# Editing an antibody Fv against a phage gp6-like head-tail connector protein

Target, phage gp6-like head-tail connector protein: MIKVLIATSEELCKDVLRVDELVDTPLIRSAMLYAVAYLFEHREEANHHDLKETLYHLLGGLRKEVF

Starting Fv: VH: QVQLVQSGAEVKKPGSSVKVSCKASGGDFDLQYIGWVRQAPGQGLEWVGSVYPLLGWTNYARKFQGRVTITADKSSNIAYMELTSLRFEDTAVYYCARLKLYFPSSGSHHFSYAMDVWGQGTTVTVSS VL: QSALTQPPSASGSPGQSVTISCTGTYNDIKYNGGVSWYQQHAGKVPKLMIFEDSKRPSGVPDRFSGSKSGNTASLTVSGLQAEDEADYYCSSYNPATLYMVFGGGTKLTVL

Predicted complex (target, then binder):
Amino acid sequence: MIKVLIATSEELCKDVLRVDELVDTPLIRSAMLYAVAYLFEHREEANHHDLKETLYHLLGGLRKEVF
Amino acid sequence: QVQLVQSGAEVKKPGSSVKVSCKASGGDFDLQYIGWVRQAPGQGLEWVGSVYPLLGWTNYARKFQGRVTITADKSSNIAYMELTSLRFEDTAVYYCARLKLYFPSSGSHHFSYAMDVWGQGTTVTVSS
Amino acid sequence: QSALTQPPSASGSPGQSVTISCTGTYNDIKYNGGVSWYQQHAGKVPKLMIFEDSKRPSGVPDRFSGSKSGNTASLTVSGLQAEDEADYYCSSYNPATLYMVFGGGTKLTVL
């Protein structure tokens, strides 16, 4: 269970940032801490819309441009 | 319900080290984001640093960088804070506390942490 | 050195209201997920009174209220009682750095 939460959190952060690998920074750690906690409390939900929106707002300055 | 119980008071000489323990009970320790705060006699609260036991991630206030090590032992549910090269001004009560995450309200994307559970404090006295 | 500025003292008579200010930077106060407030009686551990600027944990009476305007957060204690005499600290969390910061504390005296 917890290992799945970590892996899911990593993939969500990578998806939000549009990167293949996460760089270990305080901001990325903050995003991971939030994502793990969110998924633990909401593990029965079908989607992660609110989580992704919070991650977009937190990480928005680092997000790689697409288009 | 999470409870935090700290080790007993310590008297140390300048230049030595101290290691304070913080045993958590209740809840899932791996997911308990633990912060350390100190308070010198007659002074305010001062951030020392934190540990997230699940990932072993630590963060230290700039003032303590190089002298503090914060760890977590997931098998015993104990967090530790070690401060080295002690000085007289390190005399303080050292608290551990749980950093509780508060999820944003609908329509907001800002989250916060607050310290909702505190250990009883550990008095460290640095005296020659 | 505190990152957040509070008055060193405040006072009021029983039944009155007292407001304690907490001023910081834009990022510490205005643009973050919320300020928290802690009450500390002499010789006791701090107790969380307010989180997310204005919310109360279970068991904290509604005469304790918090607000935020610009780069200043405020704690108001209405219907002041003798047991409210304590030190009060504001705090905020910076998600970009993972640091908690505290105000210098305010000693509230009930006259």

The site was helical and largely nonpolar. On the heavy chain (HC), CDR-H1 and CDR-H2 covered target I2, I6, R29, M32, L33 and F40, while CDR-H3 lay across stretches spanning target Y34 to H42 and E53 to L58. The light chain (LC) met target P26, S30 and L58 through CDR-L3.

Numbering is sequential along each chain, and binder residues are marked HC or LC. All structures and shifts in binding came from computation, and none was measured.

## Variant 1: HC D28→I

HC D28, in CDR-H1, only grazed target I2. With isoleucine there, predicted binding was improved, and the variant became the reference. The new side chain rested against target F40, whose ring probably favored a hydrocarbon neighbor over a carboxylate.

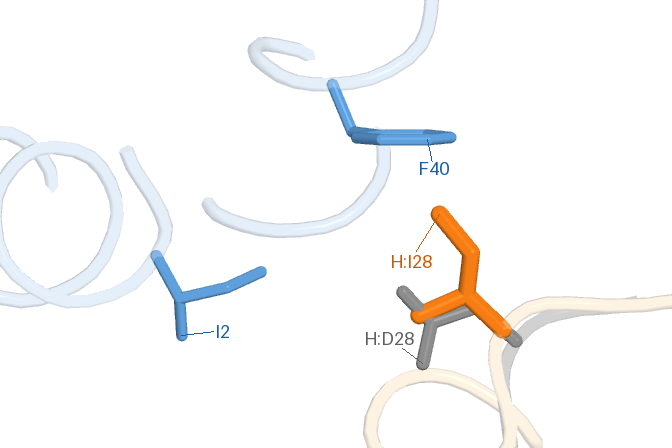
HC D28→I near target I2 and F40, with the old side chain in gray, the new one in orange and target residues in blue. The close-ups each come from a single predicted structure, whose polar contacts are dashed; only those that persist from model to model count as bonds in the text.

## Variant 2: HC I28→F, HC L31→F, HC L55→R

HC I28 touched target F40, HC L31 touched target I2 and F40, and HC L55, in CDR-H2, met target I6. Computed binding went down sharply, and the reference was kept. No reliable pose emerged. Crowding by the added rings or a charge beside target I6 could have been responsible.

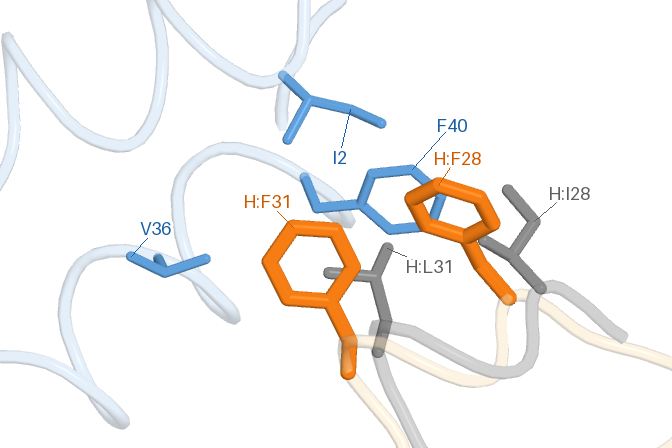
HC L31→F and HC I28→F with target I2, V36 and F40.

## Variant 3: HC Y52→L, HC L55→R, HC L101→I

The original residues lay against target L33, I6 and Y34, respectively. This variant was a far poorer predicted binder and was dropped. Its placement on the target was uncertain. The recurrence of HC L55→R suggested that charge suited that nonpolar patch badly, although the other edits could also have contributed.

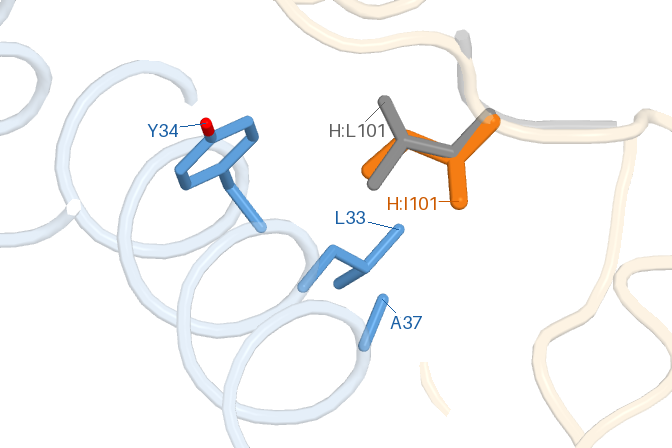
HC L101→I, laid onto the earlier design's pose, with target L33, Y34 and A37.

## Variant 4: HC L31→R, HC Y52→R, HC L55→Y

HC L31 contacted target I2 and F40, HC Y52 target L33, and HC L55 target I6. The combination was predicted to be very harmful, so the reference stood. The complex could not be modelled with confidence. Burying arginines against nonpolar side chains, at the cost of their hydration, was one plausible cause.

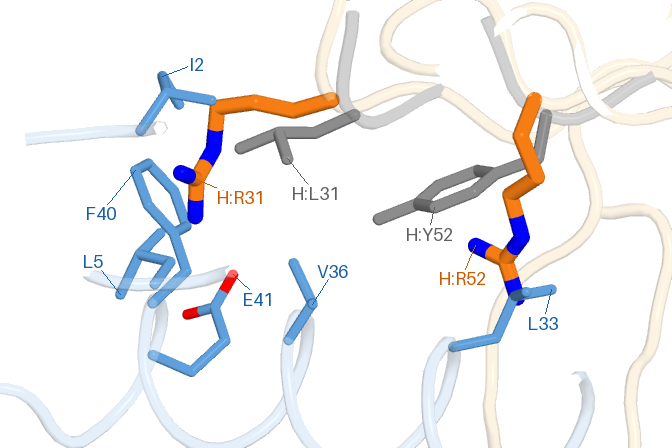
HC L31→R and HC Y52→R, overlaid on the earlier pose, near target I2, L33 and F40.

## Variant 5: HC F103→I

HC F103, in CDR-H3, reached target Y34, A37, Y38, E41 and H42. This edit alone greatly reduced predicted binding and was discarded. Isoleucine touched only target Y34 and T54, and neighboring HC P104 lost its contact with target Y34. The broad ring apparently covered this helix face in a way that a smaller, branched side chain could not.

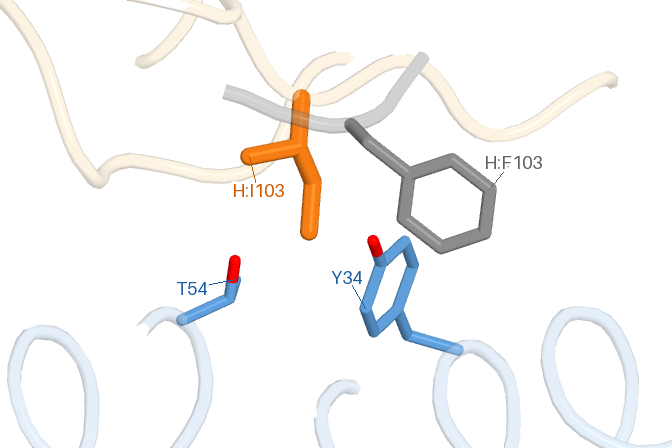
HC F103→I with target Y34 and T54, the old binder laid onto the new pose.

## Variant 6: HC L31→F, HC L101→P, HC H109→Y

Beforehand, HC L31 met target I2 and F40, HC L101 target Y34, and HC H109 target E53 and H57. Computed binding went far down, and none of the edits was kept. HC F31 added contacts with target L5 and V36, and HC Y109 retained the histidine's partners. HC P101, however, left target Y34 and only brushed target A37. Proline, which restricts the backbone, may have distorted CDR-H3.

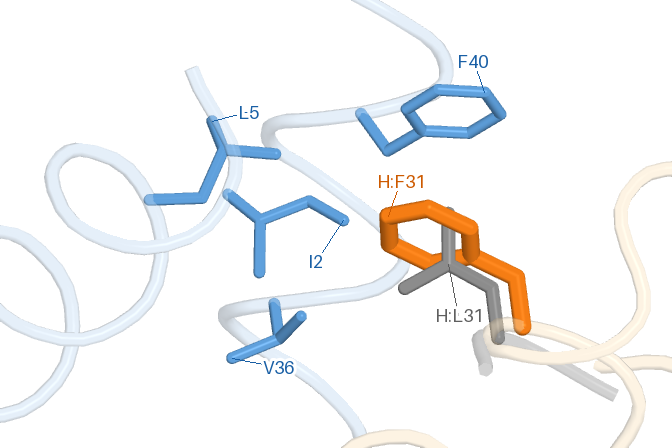
HC L31→F among target I2, L5, V36 and F40.

## Variant 7: HC L101→V, LC K30→R, LC P95→L

HC L101 sat against target Y34, LC K30 in CDR-L1 had no stable partner, and the backbone of LC P95 hydrogen-bonded to target S30. Together the edits were predicted to be helpful, and all three entered the reference. HC V101 still met target Y34, LC L95 kept the backbone bond, and LC R30 made no lasting contact. These contacts did not explain the gain.

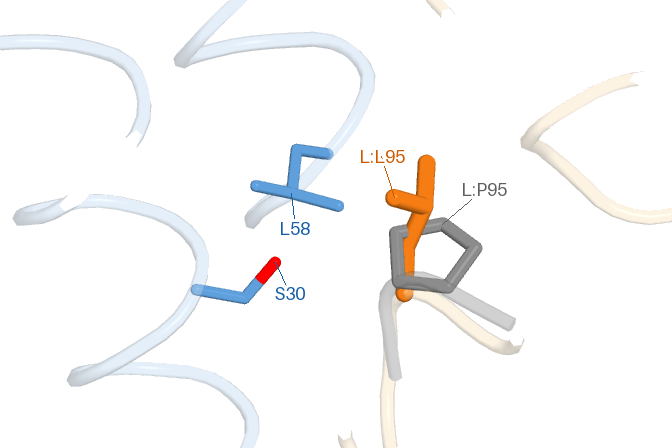
LC P95→L with target S30 and L58.

## Variant 8: HC L54→F

HC L54, in CDR-H2, leaned on target I2 and I6. Predicted binding was reduced, so leucine stayed. Phenylalanine kept both partners, and HC D30 came against target I2. The larger ring may have fitted less comfortably, although no lost contact accounted for the decline.

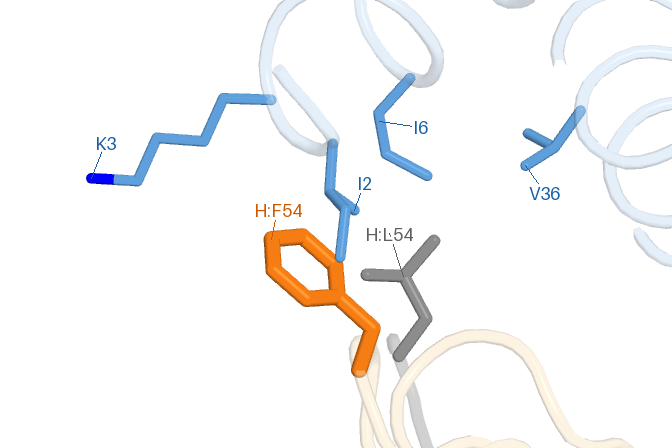
HC L54→F beside target I2, K3, I6 and V36.

## Variant 9: HC P53→A, HC V101→P, HC H109→Y

HC P53 had no persistent target contact, HC V101 touched target Y34, and HC H109 touched target E53 and H57. The result was a much poorer predicted binder and was set aside.

HC A53 stayed off the target, while HC P101 met target A37 instead of Y34. HC Y109 hydrogen-bonded to target E53 and also lay against target T54 and H57. LC L98 gained target R29, but LC A96 lost a backbone hydrogen bond to target L27. As in variant 6, proline at HC 101 was a suspect, though not tested alone.

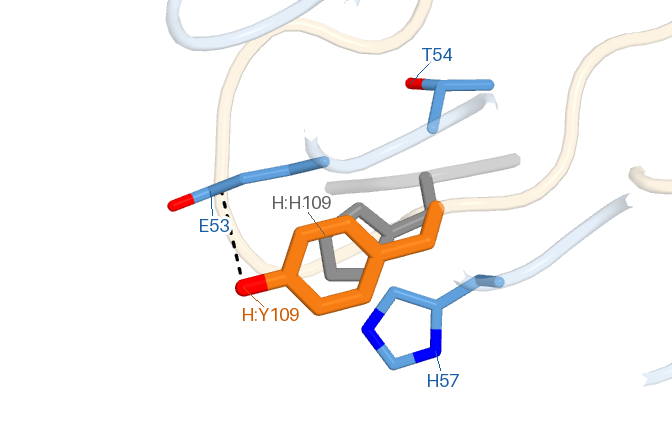
HC H109→Y with target E53, T54 and H57.

## Variant 10: HC W57→L, HC P104→S, LC L95→S

HC W57 covered target R29 and M32, HC P104 touched target Y34, and the LC L95 backbone bonded to target S30. Predicted binding was severely reduced, and the reference remained. No dependable pose was found. The edits removed nonpolar surface from three loops at once, which probably loosened the packing.

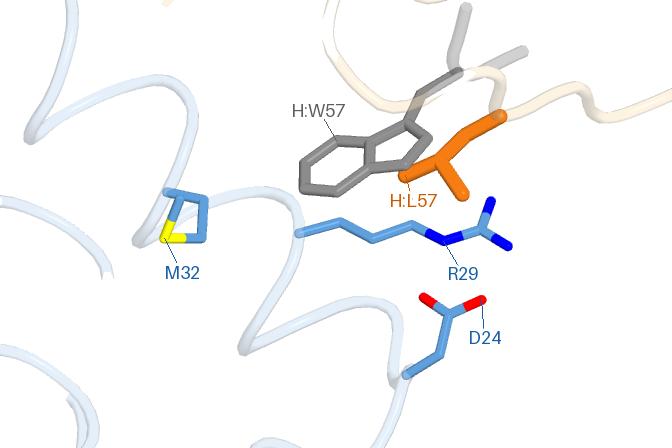
HC W57→L near target D24, R29 and M32.

## Variant 11: HC L55→F, LC V35→S, LC M100→W

HC L55 touched target I6, whereas neither LC residue steadily engaged the target. Computed binding went up, making this variant the reference. HC F55 spanned target I6 and M32. The edited LC residues still lacked target partners, but LC R30 gained target L58, and LC Y31 gained target L27 and L58. Fuller packing by the ring, an indirect shift of CDR-L1, or both could have helped.

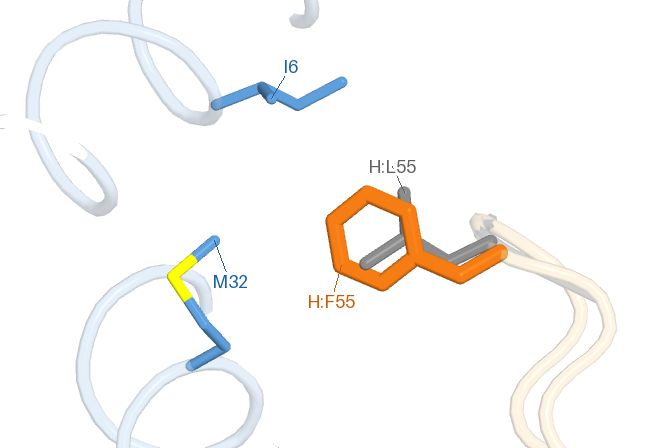
HC L55→F with target I6 and M32.

## Variant 12: HC H109→Y

HC H109 lay against target E53, T54 and H57 and hydrogen-bonded to the last. The edit was predicted to be harmless but brought no gain, so histidine stayed. Tyrosine preserved the packing without that bond, suggesting the bond was dispensable. This pointed further toward HC P101 as the problem in variants 6 and 9.

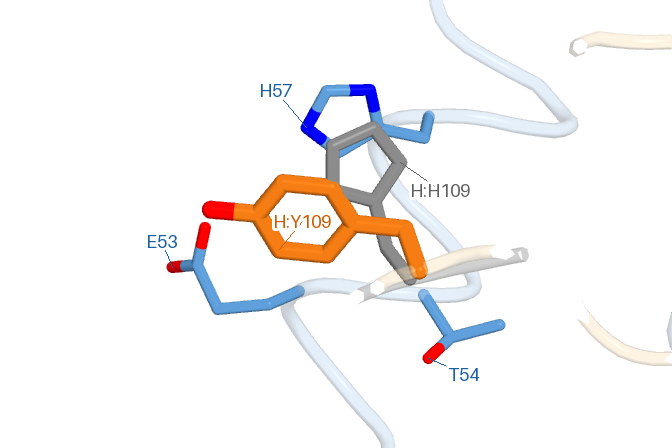
HC H109→Y beside target E53, T54 and H57.

## Variant 13: HC Y33→E, HC P104→A, HC F111→W

HC Y33 contacted target L33, HC P104 target Y34, and HC F111 target Y34, T54 and L58. Computed binding went down steeply, and the edits were abandoned.

HC E33 scarcely reached target L33, while HC W111 kept the old ring's partners. Hydrogen bonds formed from the HC A104 backbone to target Y34 and from HC S106 to target D50, but CDR-L1 lost its packing with target L27 and L58. The new bonds seemingly could not offset the lost nonpolar contact.

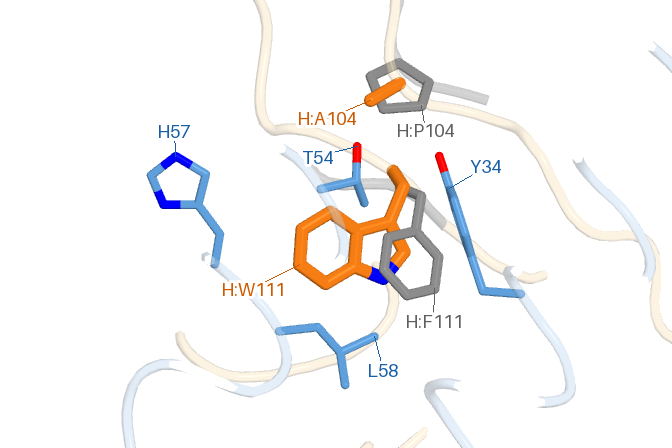
HC F111→W and HC P104→A with target Y34, T54, H57 and L58.

## Variant 14: HC Y33→F, HC L54→P, LC L98→V

In the reference, HC Y33 met target L33, HC L54 target I2 and I6, and LC L98 target S30. This set was predicted to be strongly harmful and was not carried forward.

HC F33 held target L33, HC P54 merely skimmed target I6, and LC V98 met target P26. HC F55 gained target V36 and HC W57 gained target L33, but LC Y31 lost target L58 and LC A96 lost its bond to target L27. Losses on either chain could have driven the decline.

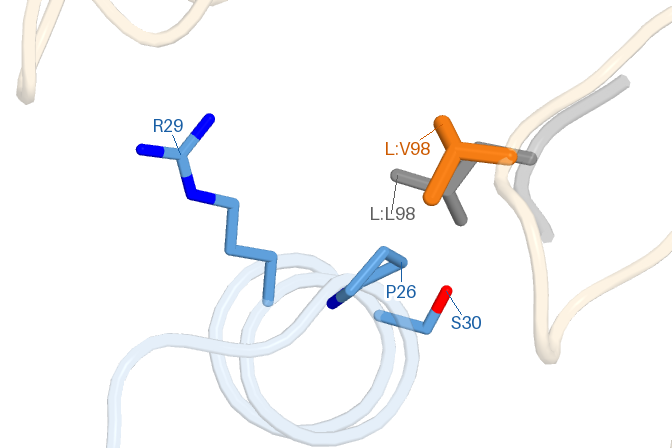
LC L98→V near target P26, R29 and S30.

## Variant 15: LC I29→V, LC N32→Y, LC Y93→N

LC I29 lightly touched target H57, and the other two residues had no regular target partner. Predicted binding was essentially unchanged, and the reference was retained. None of the new side chains engaged the target, though LC L95 lost contact with target L58. The edited positions probably tolerated change because they were peripheral.

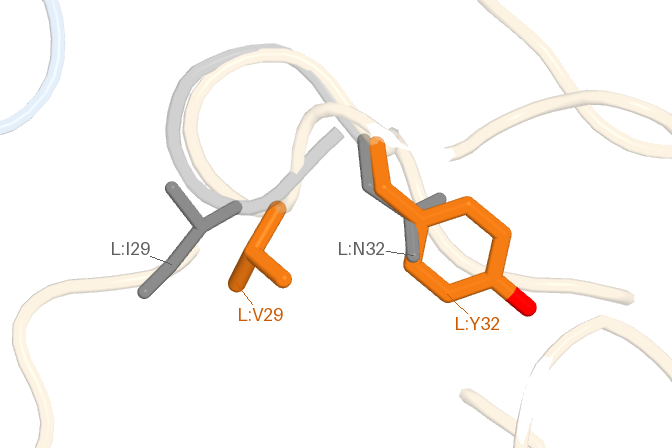
LC I29→V and LC N32→Y, with no target residue close enough to draw.

## Variant 16: HC F111→Y

HC F111 rested on target Y34, T54 and L58. Computed binding stayed about level, and phenylalanine was kept. Tyrosine held target Y34 and T54 but not L58, so a similarly sized ring appeared sufficient.

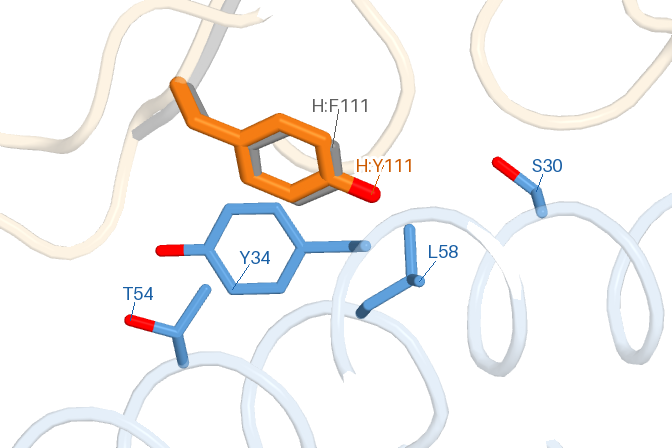
HC F111→Y with target S30, Y34, T54 and L58.

## Variant 17: HC Y52→V, HC F103→A, LC L98→F

HC Y52 touched target L33, HC F103 the target helix face from Y34 to H42, and LC L98 target S30. A far poorer predicted binder resulted, leaving the reference in place. The pose was too uncertain to assign contacts. Given variant 5, removal of the HC F103 ring was a likely contributor.

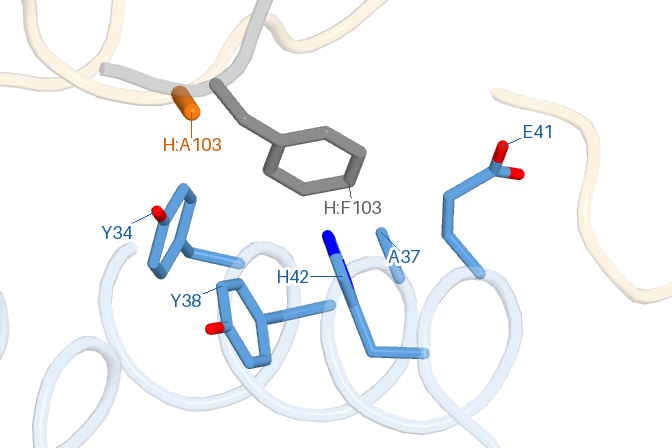
HC F103→A, placed on the earlier pose, with target Y34, A37, Y38, E41 and H42.

## The resulting design

Variant 11 was the best overall and a far better predicted binder than the start. It carried HC D28→I, HC L55→F, HC L101→V, LC K30→R, LC V35→S, LC P95→L and LC M100→W.

Final Fv: VH: QVQLVQSGAEVKKPGSSVKVSCKASGGIFDLQYIGWVRQAPGQGLEWVGSVYPLFGWTNYARKFQGRVTITADKSSNIAYMELTSLRFEDTAVYYCARLKVYFPSSGSHHFSYAMDVWGQGTTVTVSS VL: QSALTQPPSASGSPGQSVTISCTGTYNDIRYNGGSSWYQQHAGKVPKLMIFEDSKRPSGVPDRFSGSKSGNTASLTVSGLQAEDEADYYCSSYNLATLYWVFGGGTKLTVL

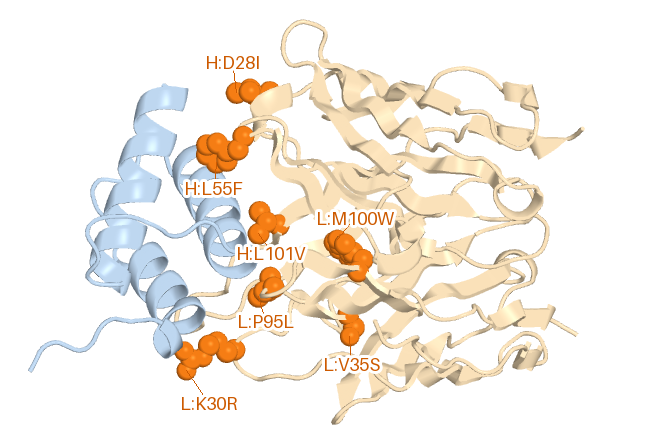
The whole final complex, with the target in pale blue, the binder in pale orange and side chains differing from the start as orange spheres.

## What this target wanted from a binder

The predictions favored nonpolar side chains sized to fit the target helices. Single edits gave the clearest evidence: a ring at HC 103 for the face running from target Y34 to H42, isoleucine over aspartate at HC 28 beside target F40, and leucine over phenylalanine at HC 54 against target I2 and I6. HC 109 accepted histidine or tyrosine, and HC 111 phenylalanine or tyrosine.

With less certainty, because the edits were grouped, the predictions favored aromatics at HC 33, 52, 55 and 57 over target I6, R29, M32 and L33, and a modest aliphatic residue at HC 101 against target Y34. In the best model, LC R30, LC Y31 and LC L95 gathered around target L58, while the CDR-L3 backbone bonded to target L27 and S30.

The predictions argued against shrinking HC 103 and against combinations that placed charge at HC 31, 33, 52 or 55, or proline at HC 54 or 101. Extra hydrogen bonds did not rescue computed binding in variants that also lost nonpolar packing.